Side-chain replacements in a nanobody against a Helicobacter pylori endonuclease

The target was an ATP-dependent OLD family endonuclease from Helicobacter pylori, possibly a single domain of it: MGQHVFHNPQKHRIIFVEGITDYCYLSAFKLYFNKHNPQFKDNPIPFTFLPISGLKKDSKHMKETIQKLCELDNHPIVLTDDDRKCDSDQNATSERFKKANKYLGNPITILQLSDCDKHFKQIEDCFSANDRNKYAKNKRMELAMAFKTRLLYGGKDAVEKQTKRNFLKLFKWIAWATNLIKN

The starting binder was a 126-residue nanobody: QVQLVESGGGLVQAGGSLRLSCAASGRTLIILIMGWFRQAPGKEREIVGAIDDFDGDTYYADSVRGRVTISRDYAQNTVYLQMNSLKPEDTAVYYCAARVLFGSYSYYLRSAYDYWGQGTQVTVSS

Here is the predicted structure of the unmutated complex.
Amino acid sequence: MGQHVFHNPQKHRIIFVEGITDYCYLSAFKLYFNKHNPQFKDNPIPFTFLPISGLKKDSKHMKETIQKLCELDNHPIVLTDDDRKCDSDQNATSERFKKANKYLGNPITILQLSDCDKHFKQIEDCFSANDRNKYAKNKRMELAMAFKTRLLYGGKDAVEKQTKRNFLKLFKWIAWATNLIKN
Amino acid sequence: QVQLVESGGGLVQAGGSLRLSCAASGRTLIILIMGWFRQAPGKEREIVGAIDDFDGDTYYADSVRGRVTISRDYAQNTVYLQMNSLKPEDTAVYYCAARVLFGSYSYYLRSAYDYWGQGTQVTVSS
């Protein structure tokens, strides 16, 4: 064999996420779907979430964060919320982050939740109303940090069908949007 | 990046039944909708029906409503088209198709589907 093979059993595309709560919910659902959805048994979800900081700062800090991400990954992918108060809101954190990226020549790919579904402005919007009240009430950090255990030990009915559908839609959209389709 | 393979076609007498299979492989996570289309000689390719990849909601063309059923086996990534009460006008090449693109596409349009199988011939004799 004349090929060099790099062994990386954890070689998944990295999806950087804005904060710890996003990481908690998304990483828990990745494990849940891989465990309970038969179509992933031999073909698990091929990306990994990693939290980042610095996205809620001024433009200088946003540019520094982008540059740091590019040291870690050849073409970083960041999943962001949509914190615009209206469609024309250019002062929203999400819009300022896009501007910082454009200023630097678009070195990263920004995936905004609202592009998947207009109702998904933040990760907590992916829960049904009942599940949001149970697992994400008032954006409490302790609920997000406890979520993985509650989901994985709560069985297939730990969350409502609507919640499962919304998060699965989000994972399908991430897979489609992130060049995984092209490769 | 998604491969679709149809099987189960053949010759059947009018009034008979046939079940077509479509096995999906590759990056099946990105599939949103699976559709069945058919094309009779000299005619345009037309929708037979579709099934979404979330809850299994189905749609059927009026010309086949009540005579066909689409179902999905998620563990084997296979979609079935059960056809009953077959008529000679059901003679066609049947195609499996997958929609992976997000957007406002009509599920009945050929252009809404991104990956296609090679087709399987169904011939219904009198």

Residues are numbered sequentially along each chain. All structures and changes in binding described here came from computation, not experiment.

The site centred on a helical stretch of the target bearing the basic Lys161, Arg165, Lys169 and Lys172, and the nonpolar Leu168, Trp173, Ala175 and Trp176. The binder's CDR1 loop lay against the Ala175 end and nearby Phe40, CDR2 faced the Arg165 end, and CDR3 reached the tryptophans. Each round altered the best design so far, called the baseline.

Round 1 changed threonine 28 to leucine in CDR1 and leucine 101 to asparagine in CDR3, and the modelled interface improved. Position 28 stayed peripheral, grazing the target's Asn43 and Lys172 but no longer Gln39. Asn101 only brushed the target's Trp176, which Leu101 had rested against. These contacts did not explain the gain, and neither replacement could be credited alone. Both entered the baseline.

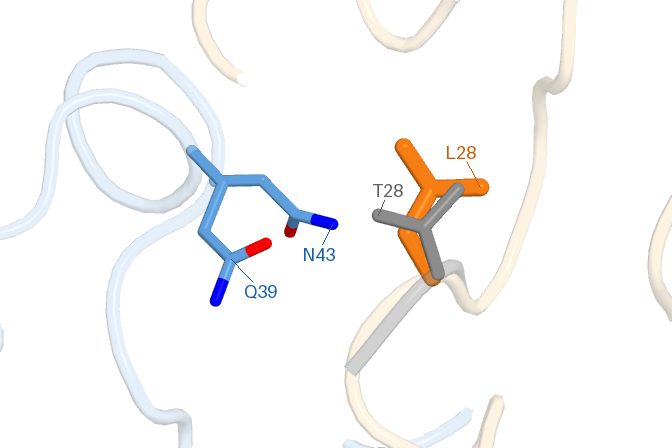
Threonine 28 to leucine near target Gln39 and Asn43, with the old side chain gray, the new one orange and target residues blue. Each close-up shows one of several predicted models, with close polar atoms joined by dashes; a bond that most other predictions lack is treated as absent in the text.

Round 2 replaced aspartate 55 with tyrosine in CDR2. Predicted affinity decreased sharply. Asp55 had lain against the target's Lys161 and Arg165, forming a salt bridge with the arginine, whereas the variant could not be placed reliably. A bulky, neutral ring probably suited this basic patch poorly, and aspartate stayed.

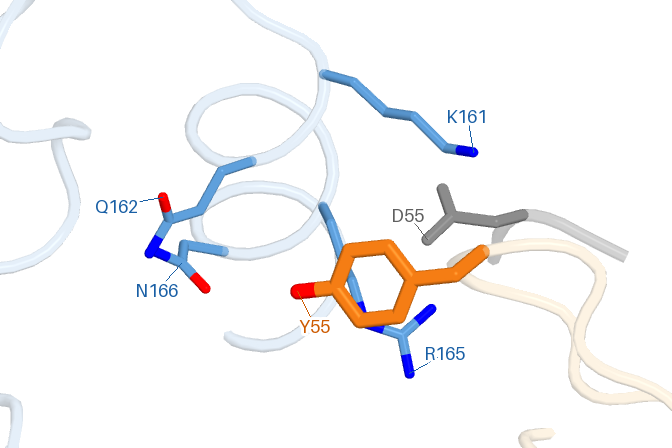
Aspartate 55 to tyrosine, overlaid on the earlier pose, with target Lys161 and Arg165.

In round 3, changing isoleucine 30 to leucine in CDR1 was predicted to be helpful. Both isomers contacted the target's Ala175 and Trp176, but the surroundings shifted. The binder's Leu29 gained target Phe171 and its framework Asn77 reached Gln39, while its Arg27 lost a hydrogen bond to the Ala175 backbone and its packing against Asn179. Moving the side-chain branch farther from the backbone may have let the loop settle better. Leu30 was carried forward.

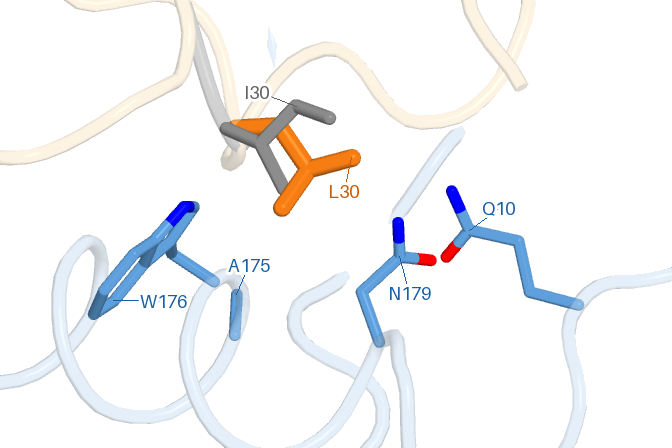
Isoleucine 30 to leucine beside target Ala175, Trp176 and Asn179.

Round 4 took leucine 30 to threonine, and the modelled interface deteriorated. Threonine still met the target's Ala175 and Trp176, but the newly won contacts of binder Leu29 and Asn77 disappeared. Binder Arg27, Tyr74 and Val100 picked up others, apparently without compensating. Threonine, like isoleucine, branches at its first side-chain carbon, which supported the idea that shape mattered here. Leucine remained.

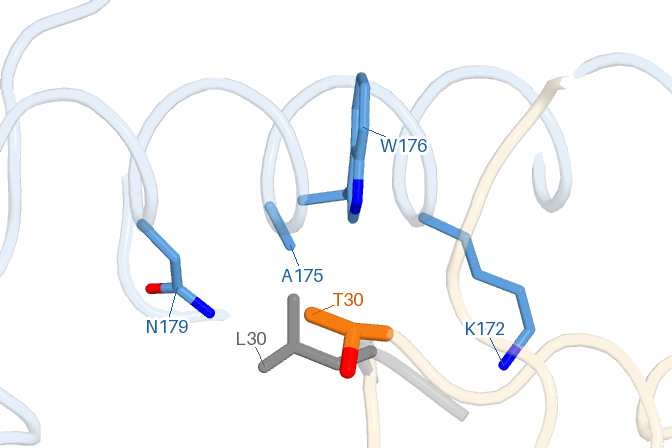
Leucine 30 to threonine with target Lys172, Ala175, Trp176 and Asn179.

With asparagine 101 changed to aspartate in round 5, predicted affinity decreased. Both residues only skimmed the target's Trp176, so the contacts offered no clear cause. A charge beside a nonpolar ring may have been costly to strip of water. The baseline kept Asn101.

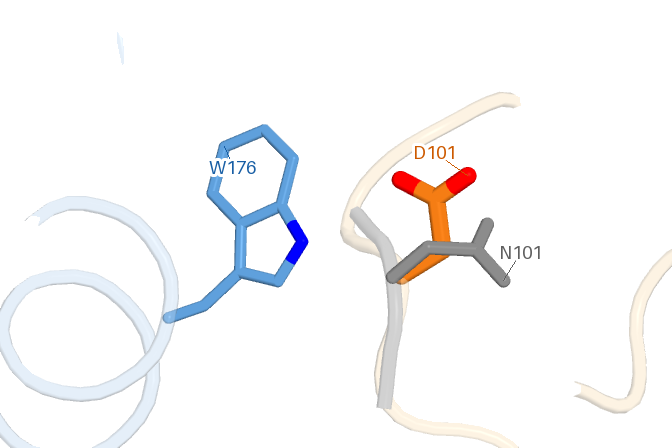
Asparagine 101 to aspartate next to target Trp176.

Round 6 turned phenylalanine 102 to valine in CDR3, a replacement predicted to be very harmful. The ring had nestled among the target's Lys169, Lys172, Trp173 and Trp176, where the lysines' hydrocarbon stems and the tryptophan rings offered a nonpolar surface. Valine was probably too small to span it, and no dependable binding arrangement emerged. It was discarded.

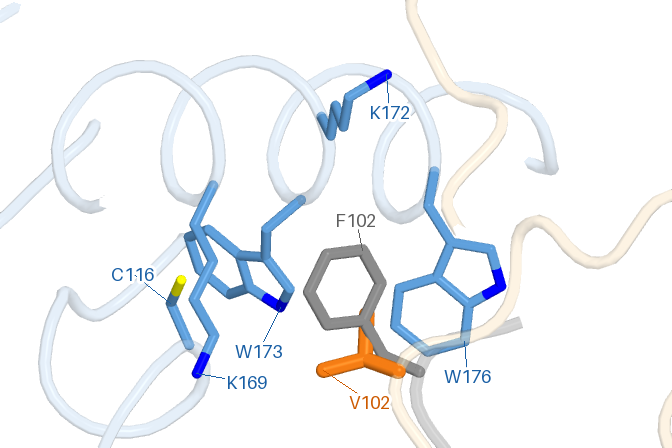
Phenylalanine 102 to valine, overlaid on the earlier pose, among target Lys169, Lys172, Trp173 and Trp176.

Round 7 changed leucine 28 to tryptophan. The modelled interface deteriorated greatly. Leucine had made glancing contacts with the target's Gln39, Asn43 and Lys172; tryptophan kept only the one with Gln39, and the nanobody sat differently. Even this edge position seemed unable to accommodate so large a ring, and Leu28 stayed.

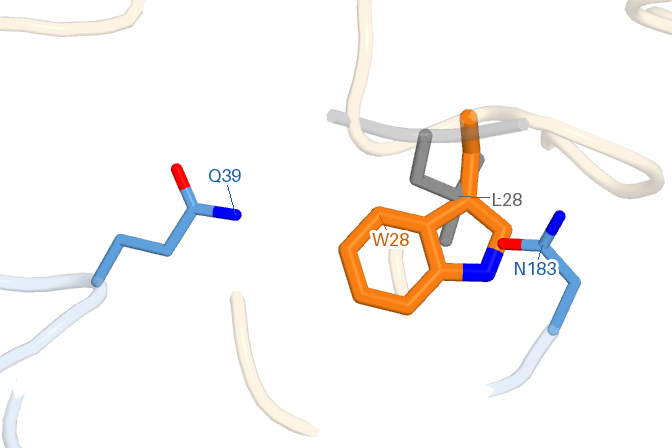
Leucine 28 to tryptophan near target Gln39 and Asn183, with the old binder overlaid on the new pose.

In round 8, tyrosine 105 to valine in CDR3 increased predicted affinity. Neither residue touched the target consistently, so the contacts left this unexplained, although an indirect effect on the loop's shape was possible. Val105 joined the baseline.

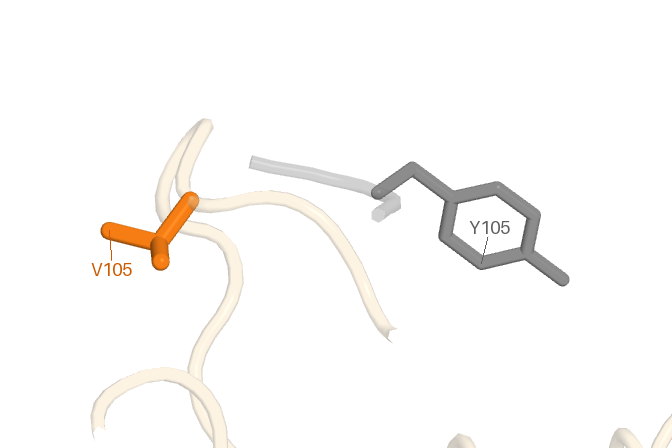
Tyrosine 105 to valine, with the old binder overlaid on the new pose and no target residue near enough to draw.

Round 9 combined leucine 32 to threonine in CDR1 with asparagine 101 to threonine, and predicted affinity decreased steeply. Position 32 lost its hold on the target's Lys172, while position 101 still just grazed Trp176. Binder Leu30, Phe54 and Asp55 lost contact with Trp176, Leu168 and Lys161 respectively, and binder Arg27 approached the similarly charged Lys182. A new backbone hydrogen bond from binder Leu28 and an extra Phe102 contact evidently fell short of offsetting this. Blame could not be divided, and both replacements were dropped.

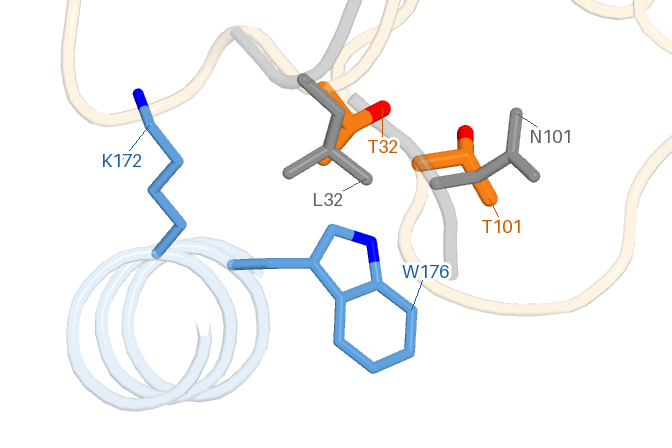
Leucine 32 to threonine and asparagine 101 to threonine, with target Lys172 and Trp176.

Round 10 tried phenylalanine 102 to leucine. The modelled interface deteriorated severely, leaving no trustworthy placement. Leucine is larger than valine, yet it too could not stand in for the ring among the target's lysines and tryptophans. This suggested a need for a broad aromatic face, and Phe102 was retained.

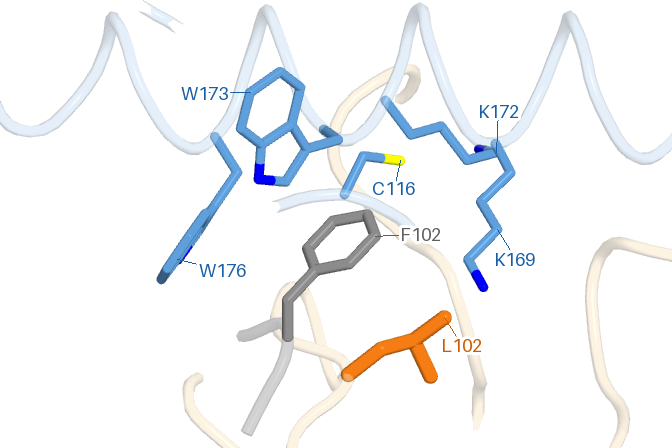
Phenylalanine 102 to leucine, overlaid on the earlier pose, with target Lys169, Lys172, Trp173 and Trp176.

Phenylalanine 54 to isoleucine in CDR2, in round 11, was predicted to be harmful. Phenylalanine had covered the target's Arg165, Leu168, Lys169 and Lys172. The nanobody shifted, with isoleucine lying against target Lys161, Lys164 and Arg165 and making a backbone hydrogen bond to Asn37. Nonpolar character alone apparently did not hold the original position, so Phe54 stayed.

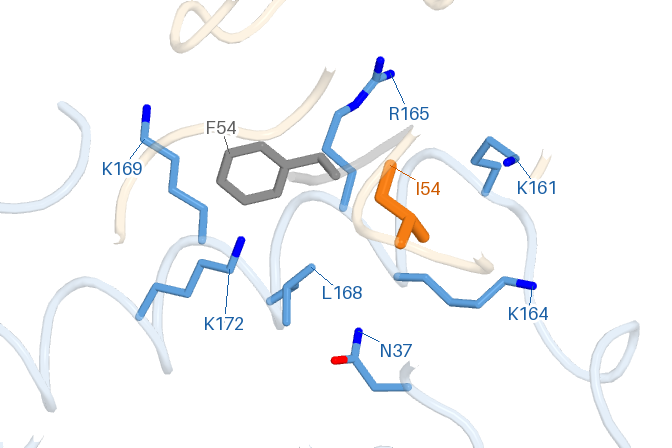
Phenylalanine 54 to isoleucine with target Asn37, Lys161, Lys164, Arg165, Leu168, Lys169 and Lys172.

Round 12 replaced leucine 29 with asparagine in CDR1, and predicted affinity decreased drastically. Leucine had filled a pocket lined by the target's Phe40, Ile45, Phe47, Phe171, Lys172 and Ala175, while its backbone hydrogen-bonded to Lys172. The variant yielded no credible complex, probably because a polar amide would give up water there with few partners in return. Leucine was kept.

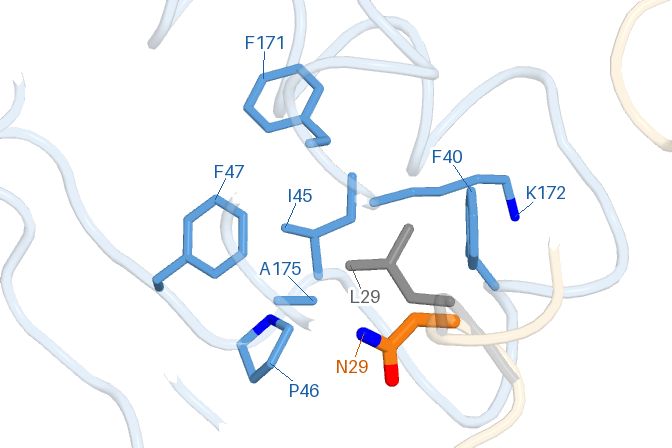
Leucine 29 to asparagine, overlaid on the earlier pose, with target Phe40, Ile45, Phe47, Phe171, Lys172 and Ala175.

Round 13 changed arginine 27 to tyrosine in CDR1, and the modelled interface improved. Arginine's hydrogen bond to the target's Asn179 gave way to a ring resting on Pro46 and Ala175, and binder Asn101 settled closer against Trp176. Aromatic rings often stack well on proline, and shedding a positive charge near a basic surface may also have helped. Tyr27 was adopted.

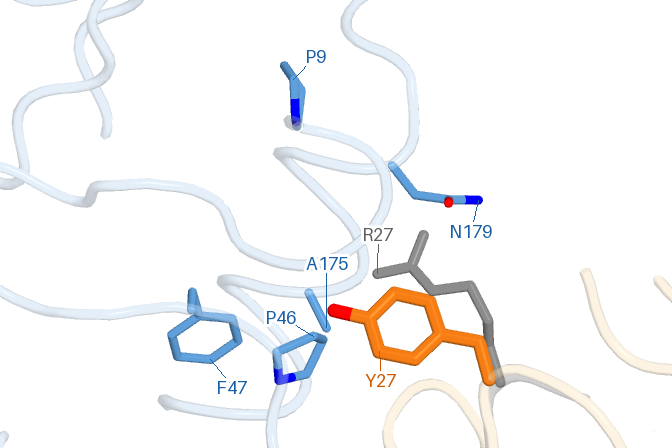
Arginine 27 to tyrosine near target Pro46, Phe47, Ala175 and Asn179.

In round 14, aspartate 52 to asparagine in CDR2 decreased predicted affinity. A light contact with the target's Arg165 vanished, and binder Asp55 no longer leaned on Lys161. Since the two side chains are alike in size, the lost negative charge was the likely cause. Asp52 remained.

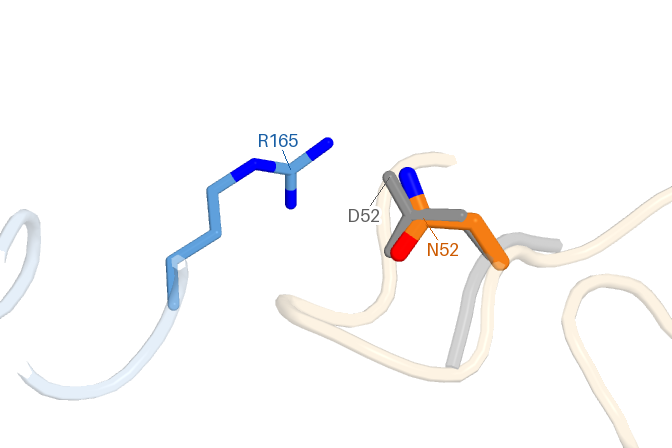
Aspartate 52 to asparagine near target Arg165.

Round 15 paired leucine 32 to arginine with phenylalanine 54 to aspartate. Together they were predicted to be harmless, though not helpful. Arg32 left the target's Lys172 and sat near the like-charged Lys169. Asp54 kept only Leu168 from the ring's packing but formed a salt bridge with Lys172. Binder Leu29 lost its backbone hydrogen bond, and Asp53 and Asp55 lost some packing. The new bridge may have balanced these costs, but neither replacement was tested alone. The baseline stood.

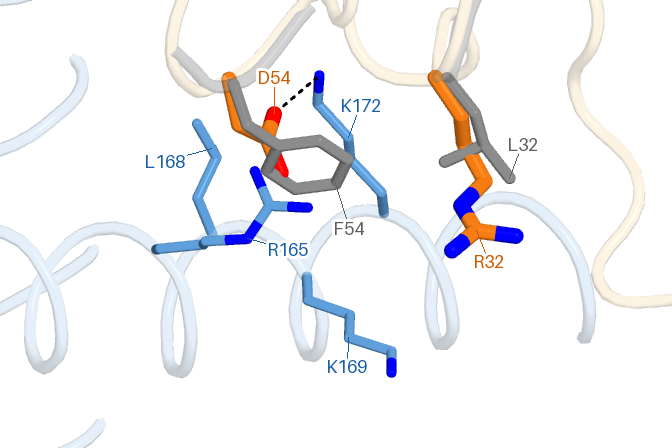
Phenylalanine 54 to aspartate and leucine 32 to arginine, with target Arg165, Leu168, Lys169 and Lys172.

Round 16 changed tyrosine 27 to arginine and aspartate 55 to valine, and the modelled interface deteriorated markedly. Arg27 traded the target's Pro46 and Ala175 for a hydrogen bond to Asn179. Val55 touched Lys161 and Arg165 but lacked aspartate's salt bridges to them, although binder Asp57 now paired with Arg165. Binder Leu29 lost Phe171, and Asn101 loosened from Trp176. Given rounds 2 and 13, both replacements probably contributed, and neither was kept.

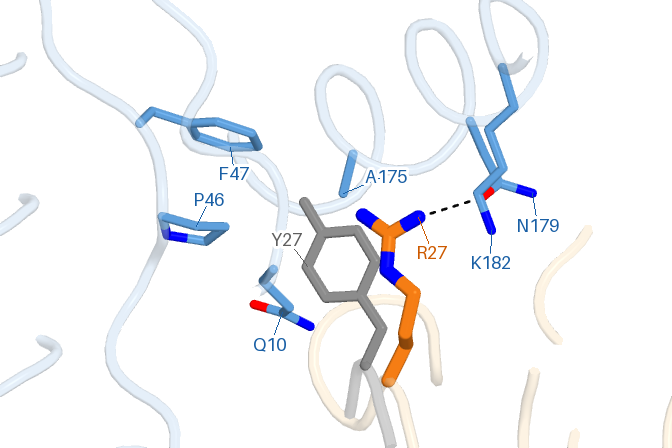
Tyrosine 27 to arginine near target Pro46, Ala175, Asn179 and Lys182.

Round 17 took tyrosine 27 to leucine and isoleucine 31 to proline, both in CDR1. Predicted affinity decreased greatly, and the complex could not be modelled with confidence. Tyr27 had covered the target's Pro46 and Ala175, and the Ile31 backbone had hydrogen-bonded to Lys172. Proline could have distorted that backbone, but its effect was inseparable from losing the ring. Both were rejected.

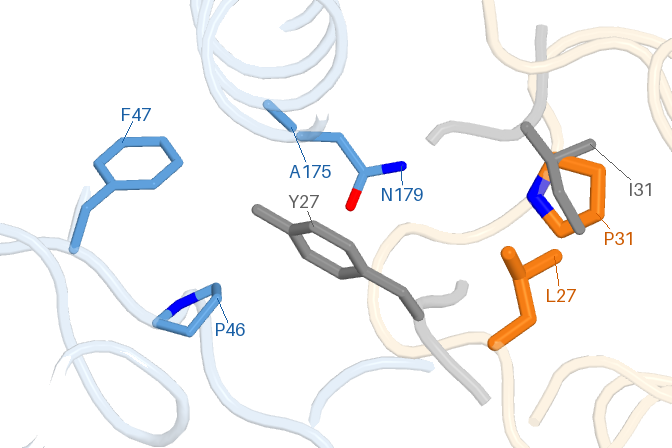
Tyrosine 27 to leucine and isoleucine 31 to proline, overlaid on the earlier pose, with target Pro46, Phe47, Ala175 and Asn179.

The best design overall was the one from round 13: QVQLVESGGGLVQAGGSLRLSCAASGYLLLILIMGWFRQAPGKEREIVGAIDDFDGDTYYADSVRGRVTISRDYAQNTVYLQMNSLKPEDTAVYYCAARVNFGSVSYYLRSAYDYWGQGTQVTVSS

It differed from the start by Tyr27, Leu28, Leu30, Asn101 and Val105. Its interface was modelled with confidence, and its predicted affinity was far higher.

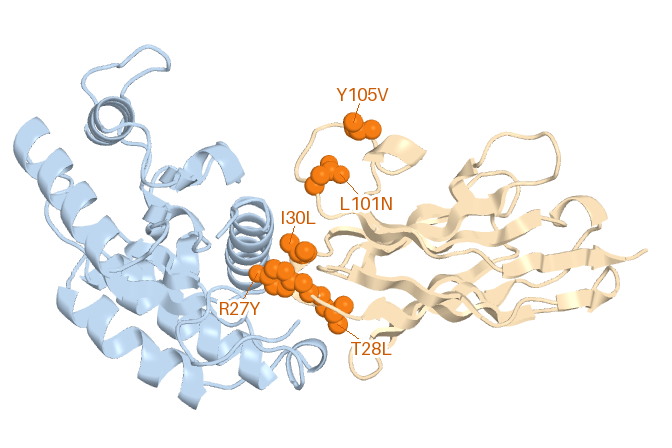
The final complex, with the target pale blue, the binder pale orange and the changed side chains as orange spheres.

Against this target, the predictions favored a nonpolar CDR1: leucine at 29 for the pocket around target Phe40 and Phe171, leucine at 30 against Ala175 and Trp176, and tyrosine at 27 on Pro46. In CDR3 they favored phenylalanine at 102 beside the target's tryptophans, with asparagine at 101 and, for unclear reasons, valine at 105. In CDR2 they favored aspartates at 52 and 55 facing the basic patch, and phenylalanine over isoleucine at 54, where aspartate was tolerated alongside Arg32. The target's Lys172 was a hub, engaging the backbone of binder residues 29 and 31 and the charge of Asp53, which was never varied. The predictions argued against a polar residue at 29, threonine at 30, smaller aliphatic residues at 102, tryptophan at 28, aspartate at 101, and removing the negative charge at 52 or 55.